# Walking a minibinder across the sheet of RayT

The surface covered by this binder is the edge and one face of a β-sheet, together with a neighbouring helix, on RayT, a REP element-mobilizing transposase from Xanthomonadaceae. It offers exposed backbone along the edge strand, a largely nonpolar patch on the sheet, and an arginine projecting from the helix. All structures and binding effects described here were inferred by computation, and none was observed in an experiment.

Target sequence: MTDYRRTLVPGATYFFTVNLADRRATLLVDHIDLLRDAIRYARQRHPFVIDAMVVLPDHLHAIRTLPWGDADFPLRWRLIKTWFSRNLPLGEHRRASRIDKGERGIWQRRYWQHLIRD

Starting binder, 73 residues: MSEKELLKKVLKIAEEGKKKGLSKEEVEEKIKKLVKEAYKEKGLKVNPKYIFFEYNPNDKHINFLEIVIKIEQ

Folding the sequences together gives this model.
């Protein structure tokens, strides 16, 4: 769980970077349809808008604008990460163990956020 | 150019295209050009077919913009 939340400004626009644990992996592009499904799943349960997104093999960047009254980005990213990880083929899970967690280790737990002024 | 700056410029193109009533194809072409140039500087090739754009004229919004960068040599 990402717990380093900052006070979020309602209606503000943020830039996010979300990384795989294995920076040499290409999972996001190799399984782009699964990533799309994960985002759809999270949006259905907790509505949000991604204004723009670029997906690279081992990380993604996104611009999101906070809806008024709803700032729970950690929940939404967690849902996306969990869905993606849960539905990866079994062979990909073996590679994730290279970070010595003994569990799913597909993603870095932390993501980076940056307030976009204006 | 950083990815933050790139995405900001992409959104500006989409916003201006929406205001001007440009077709999805016209906006997409402008975005493809920007993205190709930005990643050319980094030695990466972006295939335009991996730029995905949801535009609904009845809704008058660009609801989602996705760019998938497949790393090629």
């Amino acid at each position: 769980m990402t717990d380093y939340r900052r006070t979020l400004v309602p209606g503000a626009t943020y830039f996010f970077t979300v990384n795989l644990a294995d920076r040499r992996a290409t999972l996001l592009v190799d399984h782009i349809d699964l990533l799309r499904d994960a985002i759809r799943y999270a949006r259905q349960r907790h509505p949000f808008v991604i204004d723009a997104m670029v997906v690279l093999p081992d990380h993604l960047h996104a611009i999101r604008t906070l809806p008024w009254g709803d700032a729970d980005f950690p929940l939404r990213w967690r849902l996306i990460k969990t869905w993606f990880s849960r539905n990866l083929p079994l062979g990909e899970h073996r590679r994730a163990s290279r970070i010595d967690k003994g569990e799913r280790g597909i993603w870095q737990r932390r993501y980076w956020q940056h307030l976009i002024r204006d | 150019m950083s990815e933050k700056e790139l995405l900001k410029k992409v959104l500006k193109i989409a916003e201006e295209g929406k205001k001007k009533g440009l077709s999805k194809e016209e906006v997409e072409e402008k975005i493809k050009k920007l993205v190709k140039e930005a990643y050319k500087e980094k030695g990466l090739k972006v295939n335009p077919k991996y730029i995905f754009f949801e535009y609904n004229p009845n809704d008058k919004h660009i609801n989602f913009l996705e760019i998938v960068i497949k790393i090629e040599q």

In the starting model, the binder's second strand extended the target's sheet, with L65, I67 and I69 making backbone hydrogen bonds to target M53 and V55. The binder's first helix laid E3, K4, L7, K8 and L11 across the sheet. Each mutant was built on the best design so far and compared with it.

## The first helix and the paired strand

The first mutant combined E3F and I67M, and its predicted binding was reduced. F3 kept the contact with target H61 and added L56, while M67 preserved the strand's hydrogen bonds and still rested on target V54. Farther along, however, binder I69 and I71 lost target L56 and P57. The strand's end may have loosened, though neither mutation could be singled out.

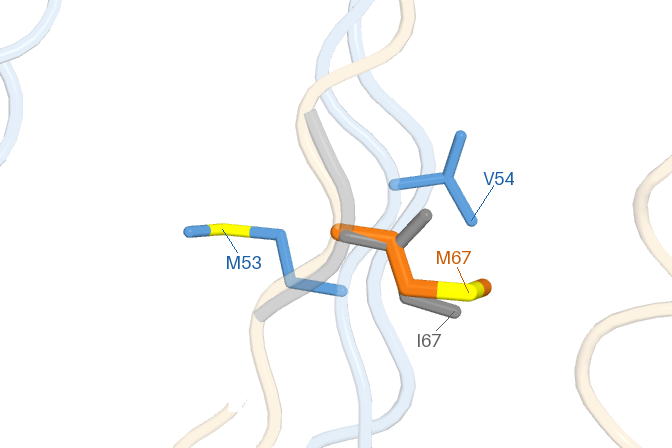
I67M beside target M53 and V54, with the old side chain in gray, the new one in orange and the target's residues in blue. In every panel, a dashed line is a polar contact in that particular model; the text goes by what most predictions agree on, which may be fewer bonds.

With L7A and L65A, the design ranked lower. L7 had nestled among target A52, V54, H61, A62 and I63, and alanine reached none of them consistently. A65 gained a backbone hydrogen bond to target D51 but gave up packing against A52. Removing nonpolar bulk probably left the interface underfilled.

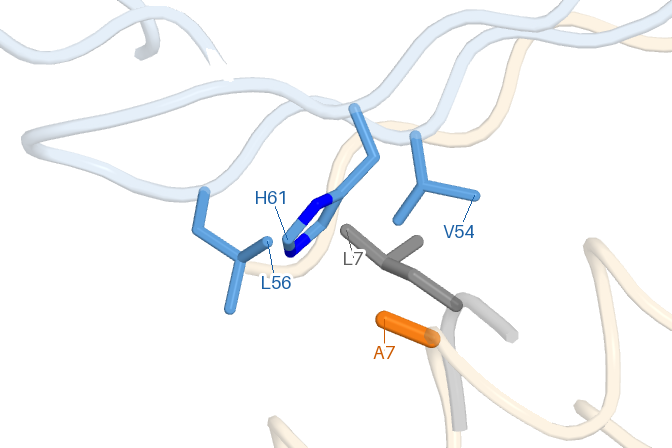
L7A with target V54, L56 and H61, the old binder laid onto the new pose.

L7I together with I71A sent computed binding sharply down. I7 met target F15 but lost A52 and A62, and A71 no longer reached target P57. Isoleucine has leucine's volume but branches closer to the backbone, which may have suited this pocket poorly.

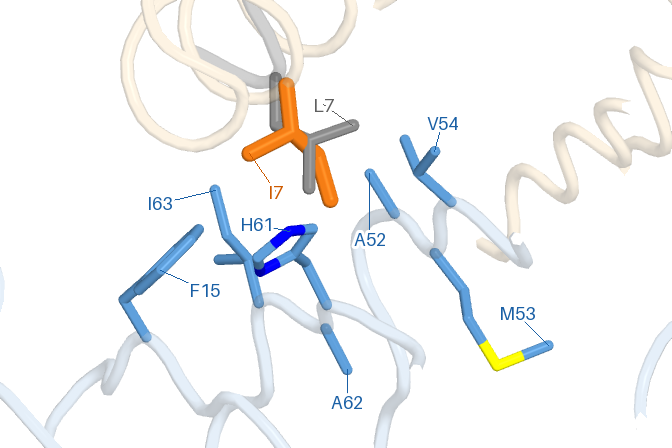
L7I among target F15, A52, V54, H61, A62 and I63.

The mutant carrying K4R and L7Y was expected to be a much weaker binder. R4 reproduced the lysine's contacts with target F15 and H114, hydrogen bond included. Y7 gained target F15 but lost A52, A62 and I63, and binder L11 also came away from A52. The bulky ring was therefore the likelier cause.

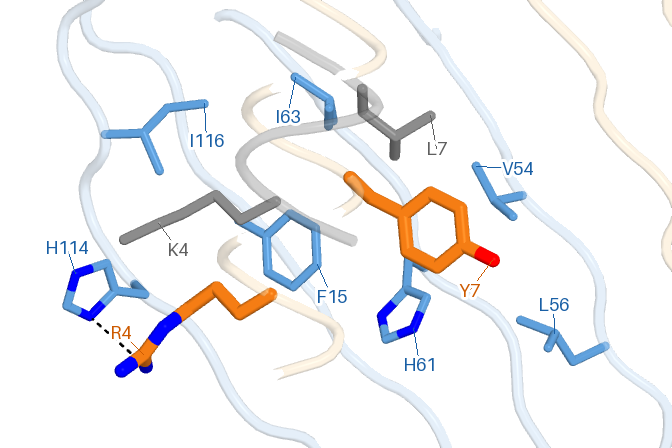
L7Y and K4R with target F15, V54, H61, I63 and H114.

E3I and K8W made the design less likely to bind, by the model. I3 added target F15 to its H61 contact, and W8 lay against target I116 as the lysine had. These contacts did not explain the decline, although charged residues at the rim of an interface can generally stay hydrated in a way that greasy ones cannot.

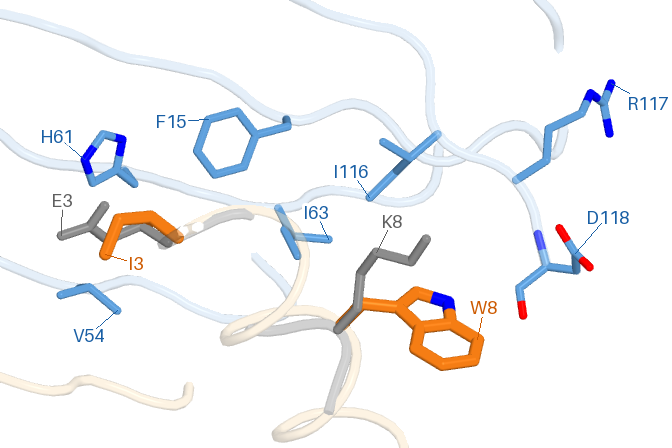
E3I and K8W near target F15, H61 and I116.

## The flanks of the strand

Predicted binding was improved by V10L with K70E. V10 had made no lasting contact with the target, whereas the longer L10 just brushed target V54. E70 only grazed target V29, where the lysine had rested. Elsewhere, binder E3 gained target F15 and binder L11 lost I63. Fuller packing beside the helix or the charge reversal might have helped. Both mutations were carried forward in the new best design so far.

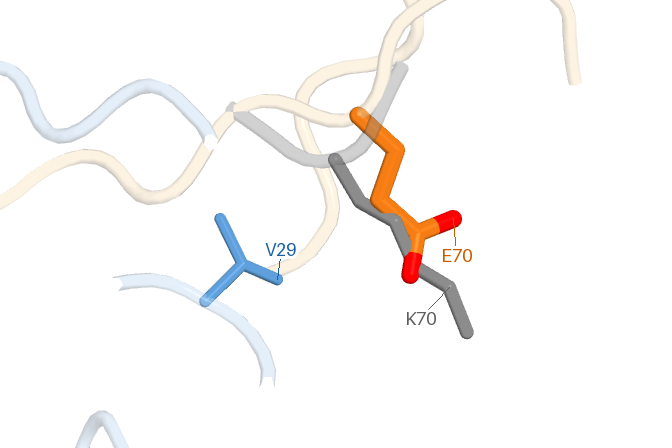
K70E next to target V29.

The next mutant, Y39I with E66M, ranked far lower. Y39, on the binder's second helix, had leaned on target L56, and isoleucine lost that contact. M66 still lay against target R36 and M53 and added V55, but a neutral side chain could not keep the salt bridge to R36. Either loss could have mattered.

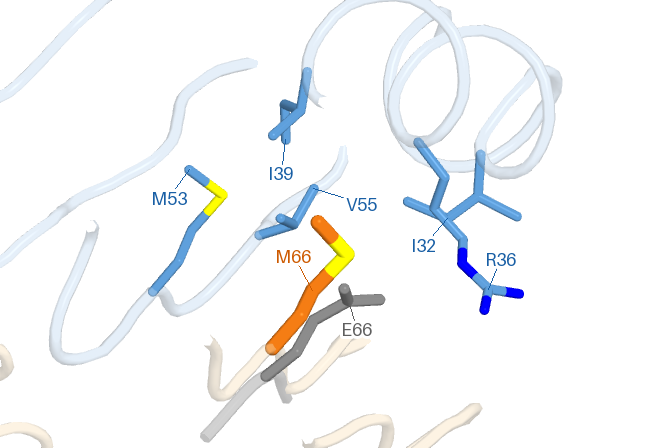
E66M with target I32, R36, M53 and V55.

E25K and F64L left predicted binding essentially unchanged and were not kept. Binder position 25 stayed clear of the target with either charge. L64 met target I50 as the phenylalanine had, suggesting that this contact did not require a ring.

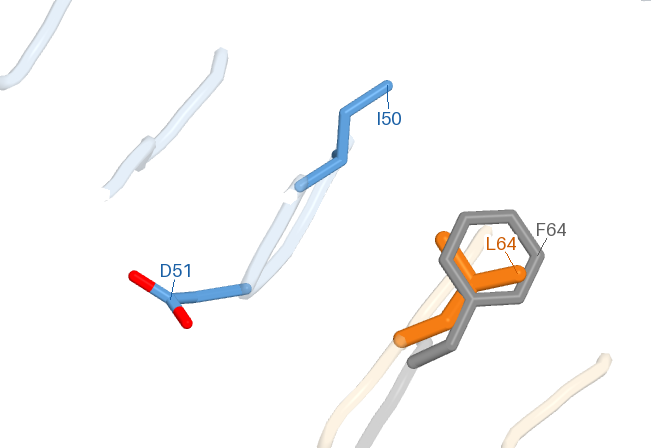
F64L beside target I50 and D51.

For L7F with L65I, computed binding fell steeply. I65 kept the backbone hydrogen bonds to target D51 and M53, along with the A52 contact. F7 gained target F15 and M53 while losing A62. A rigid ring may have touched more of the surface without seating as well as leucine.

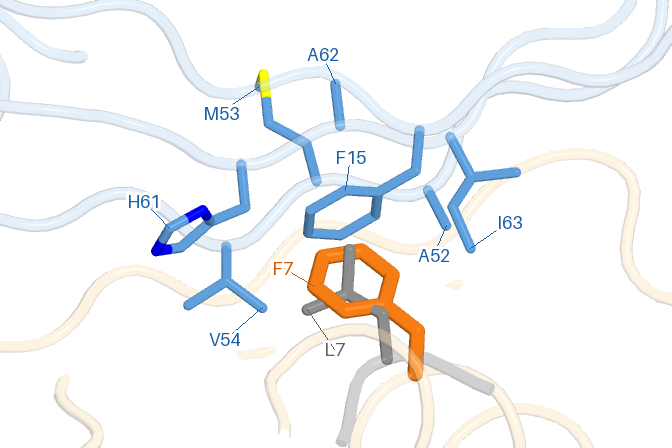
L7F among target F15, A52, M53, V54, H61 and A62.

A mutant with L11I and I71F ranked about level, so the best design so far stood. I11 retained target D51 and A52, and F71 added target L56 to its P57 contact. These peripheral sites seemed to accept other nonpolar shapes without rewarding them.

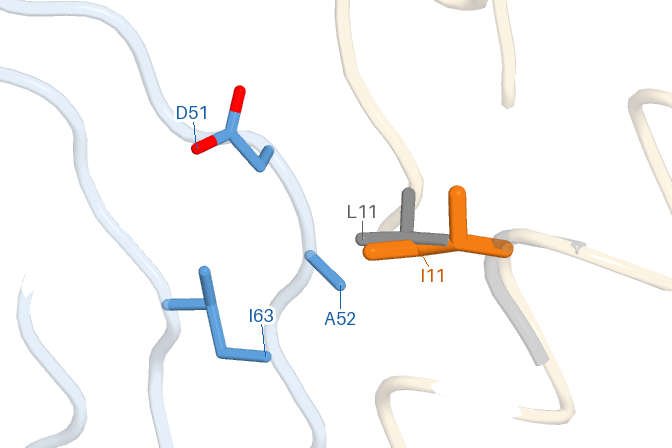
L11I near target D51, A52 and I63.

## The target's helix and the rim of the sheet

F52R and I62V gave a design expected to be a stronger binder. Like the phenylalanine, binder R52 lay against target R36, now bringing two positive charges close together. V62 lost a faint contact with target V49, and binder F64 eased away from target I50. Arginines can stack, and nearby binder E66 may have offset the repulsion, but the contacts gave no clear reason for the gain. This mutant became the best design so far, with both mutations retained.

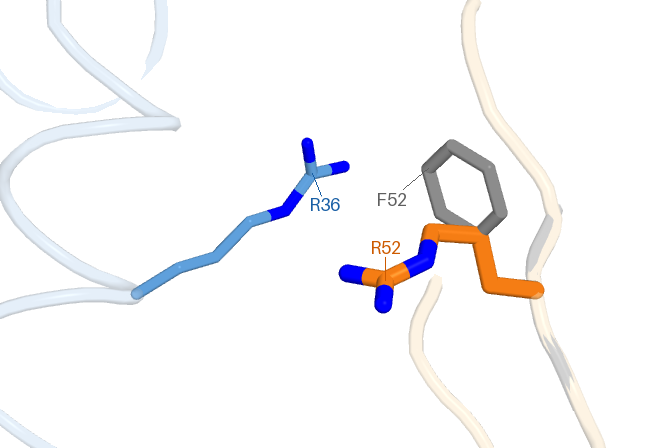
F52R alongside target R36.

R52N with V68Y greatly reduced predicted binding. The shorter N52 no longer reached target R36. V68 had fitted against target V29 and I32, whereas Y68 left V29, kept I32, touched V55 and hydrogen-bonded to R36. That new bond apparently could not make up for the altered packing at one or both positions.

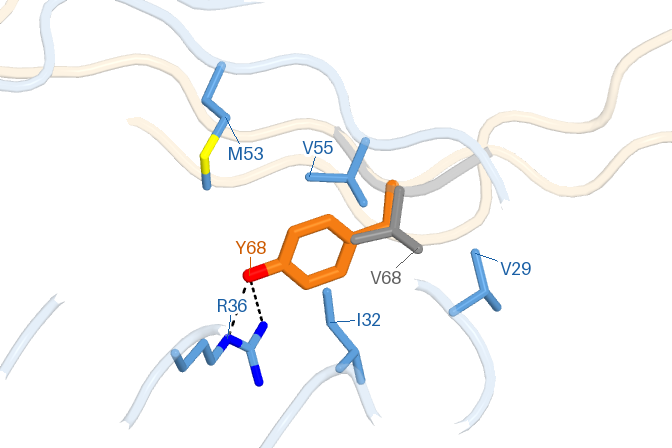
V68Y with target V29, I32, R36 and V55.

With K4E and F64Y, computed binding hardly moved, and neither was adopted. E4 stopped packing against target H114 but still hydrogen-bonded to it and kept F15 and I116. Y64 settled more fully against target I50. Histidine can donate or accept a hydrogen bond, which may explain the tolerance of a charge reversal.

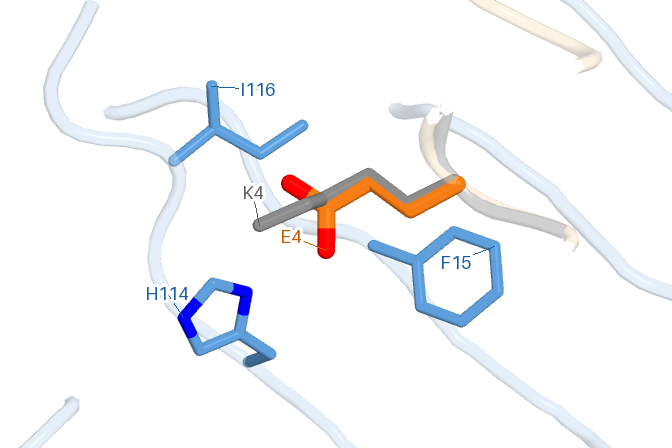
K4E with target F15, H114 and I116.

E66D and E70A made the design far less likely to bind, by the model. D66 kept the salt bridge to target R36 but lost M53, and A70 grazed target V29 much as before. Binder R52 also slipped off R36, while E3 and K4 lost target F15 and I116, respectively. Read with E66M, this suggested that glutamate supplied both charge and reach, though the companion mutations might have contributed.

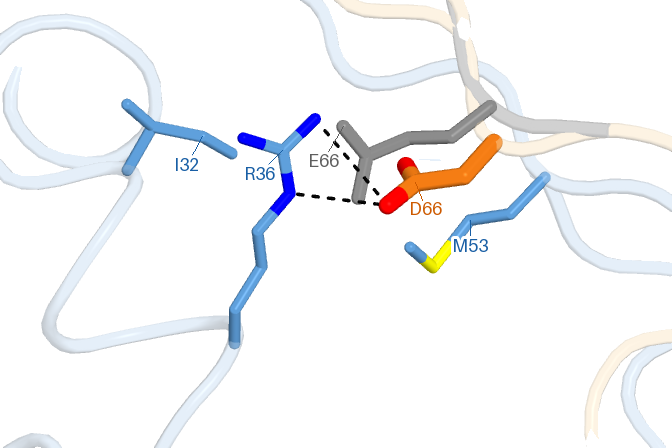
E66D near target I32, R36 and M53.

## The sheet face and its edge

The pairing of E3Y with L7F ranked much lower. Y3 touched target F15 and H61, just as the glutamate had. F7 again picked up target M53 and lost A62. A similar decline with a different partner strengthened the inference that phenylalanine fitted poorly here.

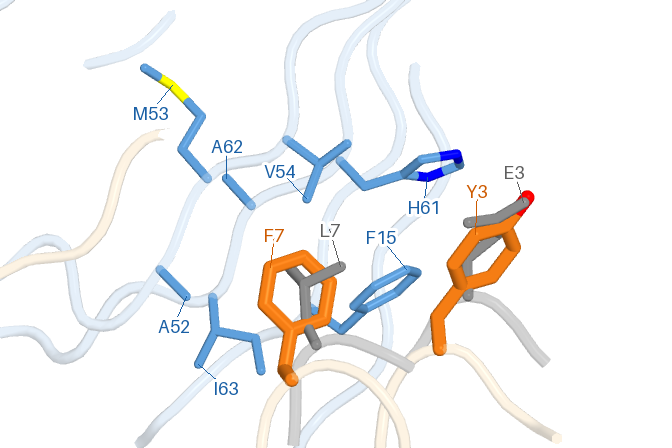
L7F and E3Y with target F15, M53, V54, H61 and A62.

K4R and N63S brought no real change in predicted binding and were left behind. R4 stayed against target F15 and H114 but lost I116 and the hydrogen bond to H114, so that bond appeared dispensable. Binder S63, like the asparagine, only skimmed target V49 and I50. The result also pointed to L7Y as the main problem in the earlier K4R mutant.

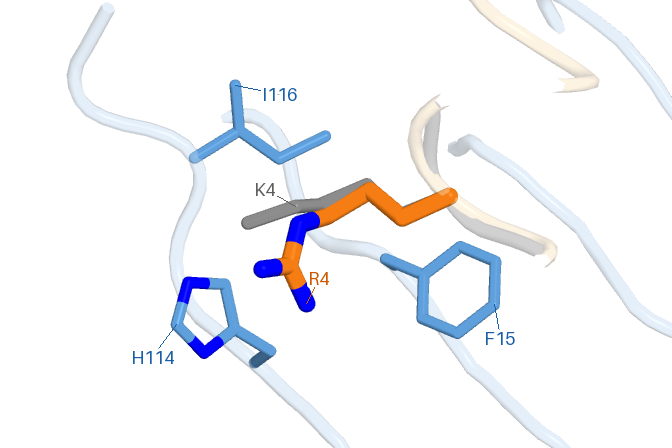
K4R beside target F15, H114 and I116.

The mutant with K4E and I69V was about as likely to bind, by the model, and was not carried forward. E4 again kept its hydrogen bond to target H114. V69 lost side-chain contact with target V54 and L56 but preserved the backbone bond to V55, which may have been this position's main contribution.

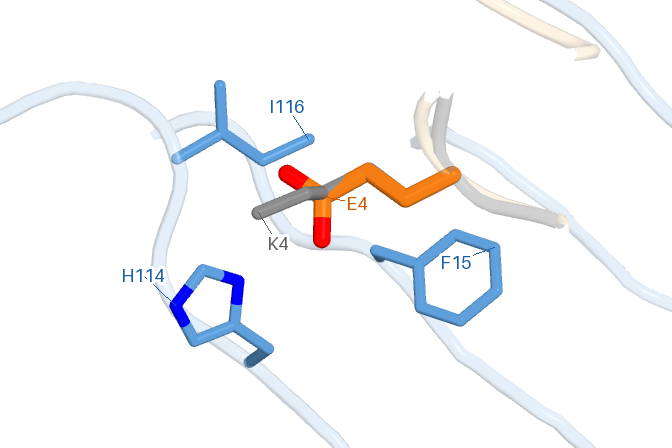
K4E near target F15, H114 and I116.

Computed binding dropped markedly with L7I and Y50L. I7 once more lost target A52 and A62, and L50 gave up the tyrosine's light contacts with target I32 and R36. Binder E3 and K4 lost packing too, as though the changed shape at position 7 had unsettled the helix.

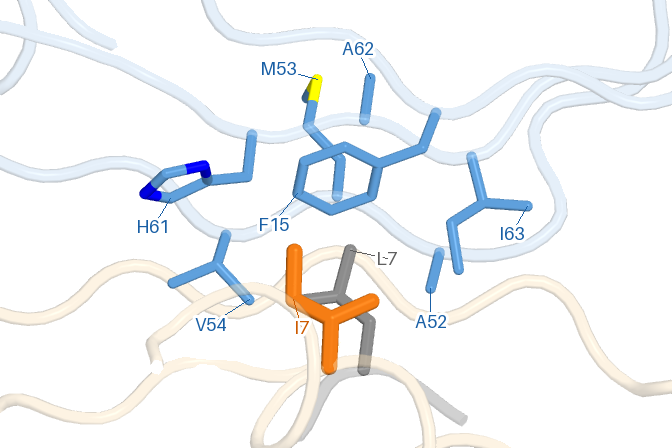
L7I with target F15, A52, V54, H61, A62 and I63.

F64H with I67W was expected to bind much more weakly. H64 rested on target I50, and W67 kept the V54 contact and the backbone bonds to target M53 and V55. No lost contact accounted for the drop. Since position 64 had tolerated leucine and tyrosine, crowding by the tryptophan was a plausible but unproven cause.

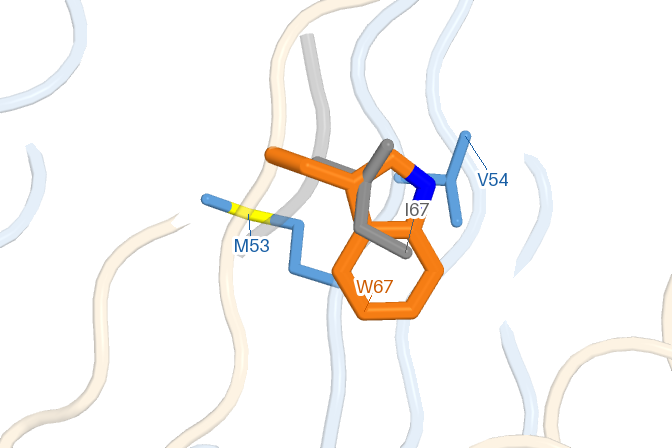
I67W against target M53 and V54.

## The whole interface

The best design overall carried V10L, K70E, F52R and I62V. It ranked far higher than the start, and its interface was predicted with confidence.

Final binder: MSEKELLKKLLKIAEEGKKKGLSKEEVEEKIKKLVKEAYKEKGLKVNPKYIRFEYNPNDKHVNFLEIVIEIEQ

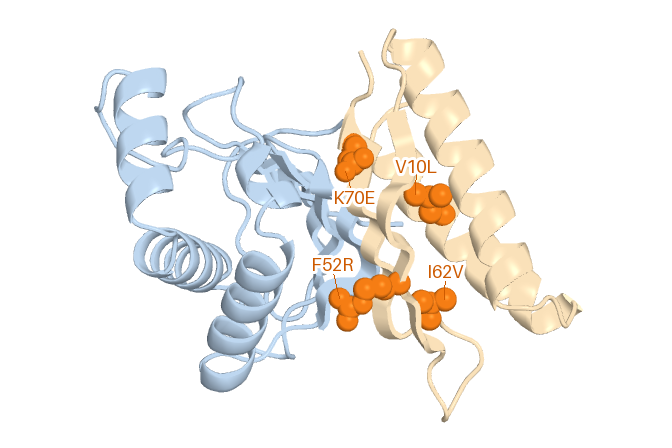
The whole final complex, with the target in pale blue, the binder in pale orange and the side chains that differ from the start as orange spheres.

The predictions favored a binder that paired its strand with target D51, M53 and V55 through the backbone of positions 65, 67 and 69, and seated leucine at position 7 among target F15, A52, V54, H61, A62 and I63. Every mutant replacing that leucine ranked lower, whether the substitute was smaller, β-branched or aromatic. Along the strand, they favored leucine at 65, isoleucine at 67 and a compact valine at 68 against target V29 and I32. Target R36 was best served by glutamate at binder position 66 and a long side chain, here arginine, at 52, while binder Y39 covered target L56.

Binder positions 4, 11, 25, 63, 64, 69 and 71 tolerated the alternatives tried. Because mutations always came in pairs, these preferences remained inferences. The predictions argued against large rings at binder positions 7, 67 and 68, against hydrophobic replacements for binder E3, and against shortening or neutralizing binder E66.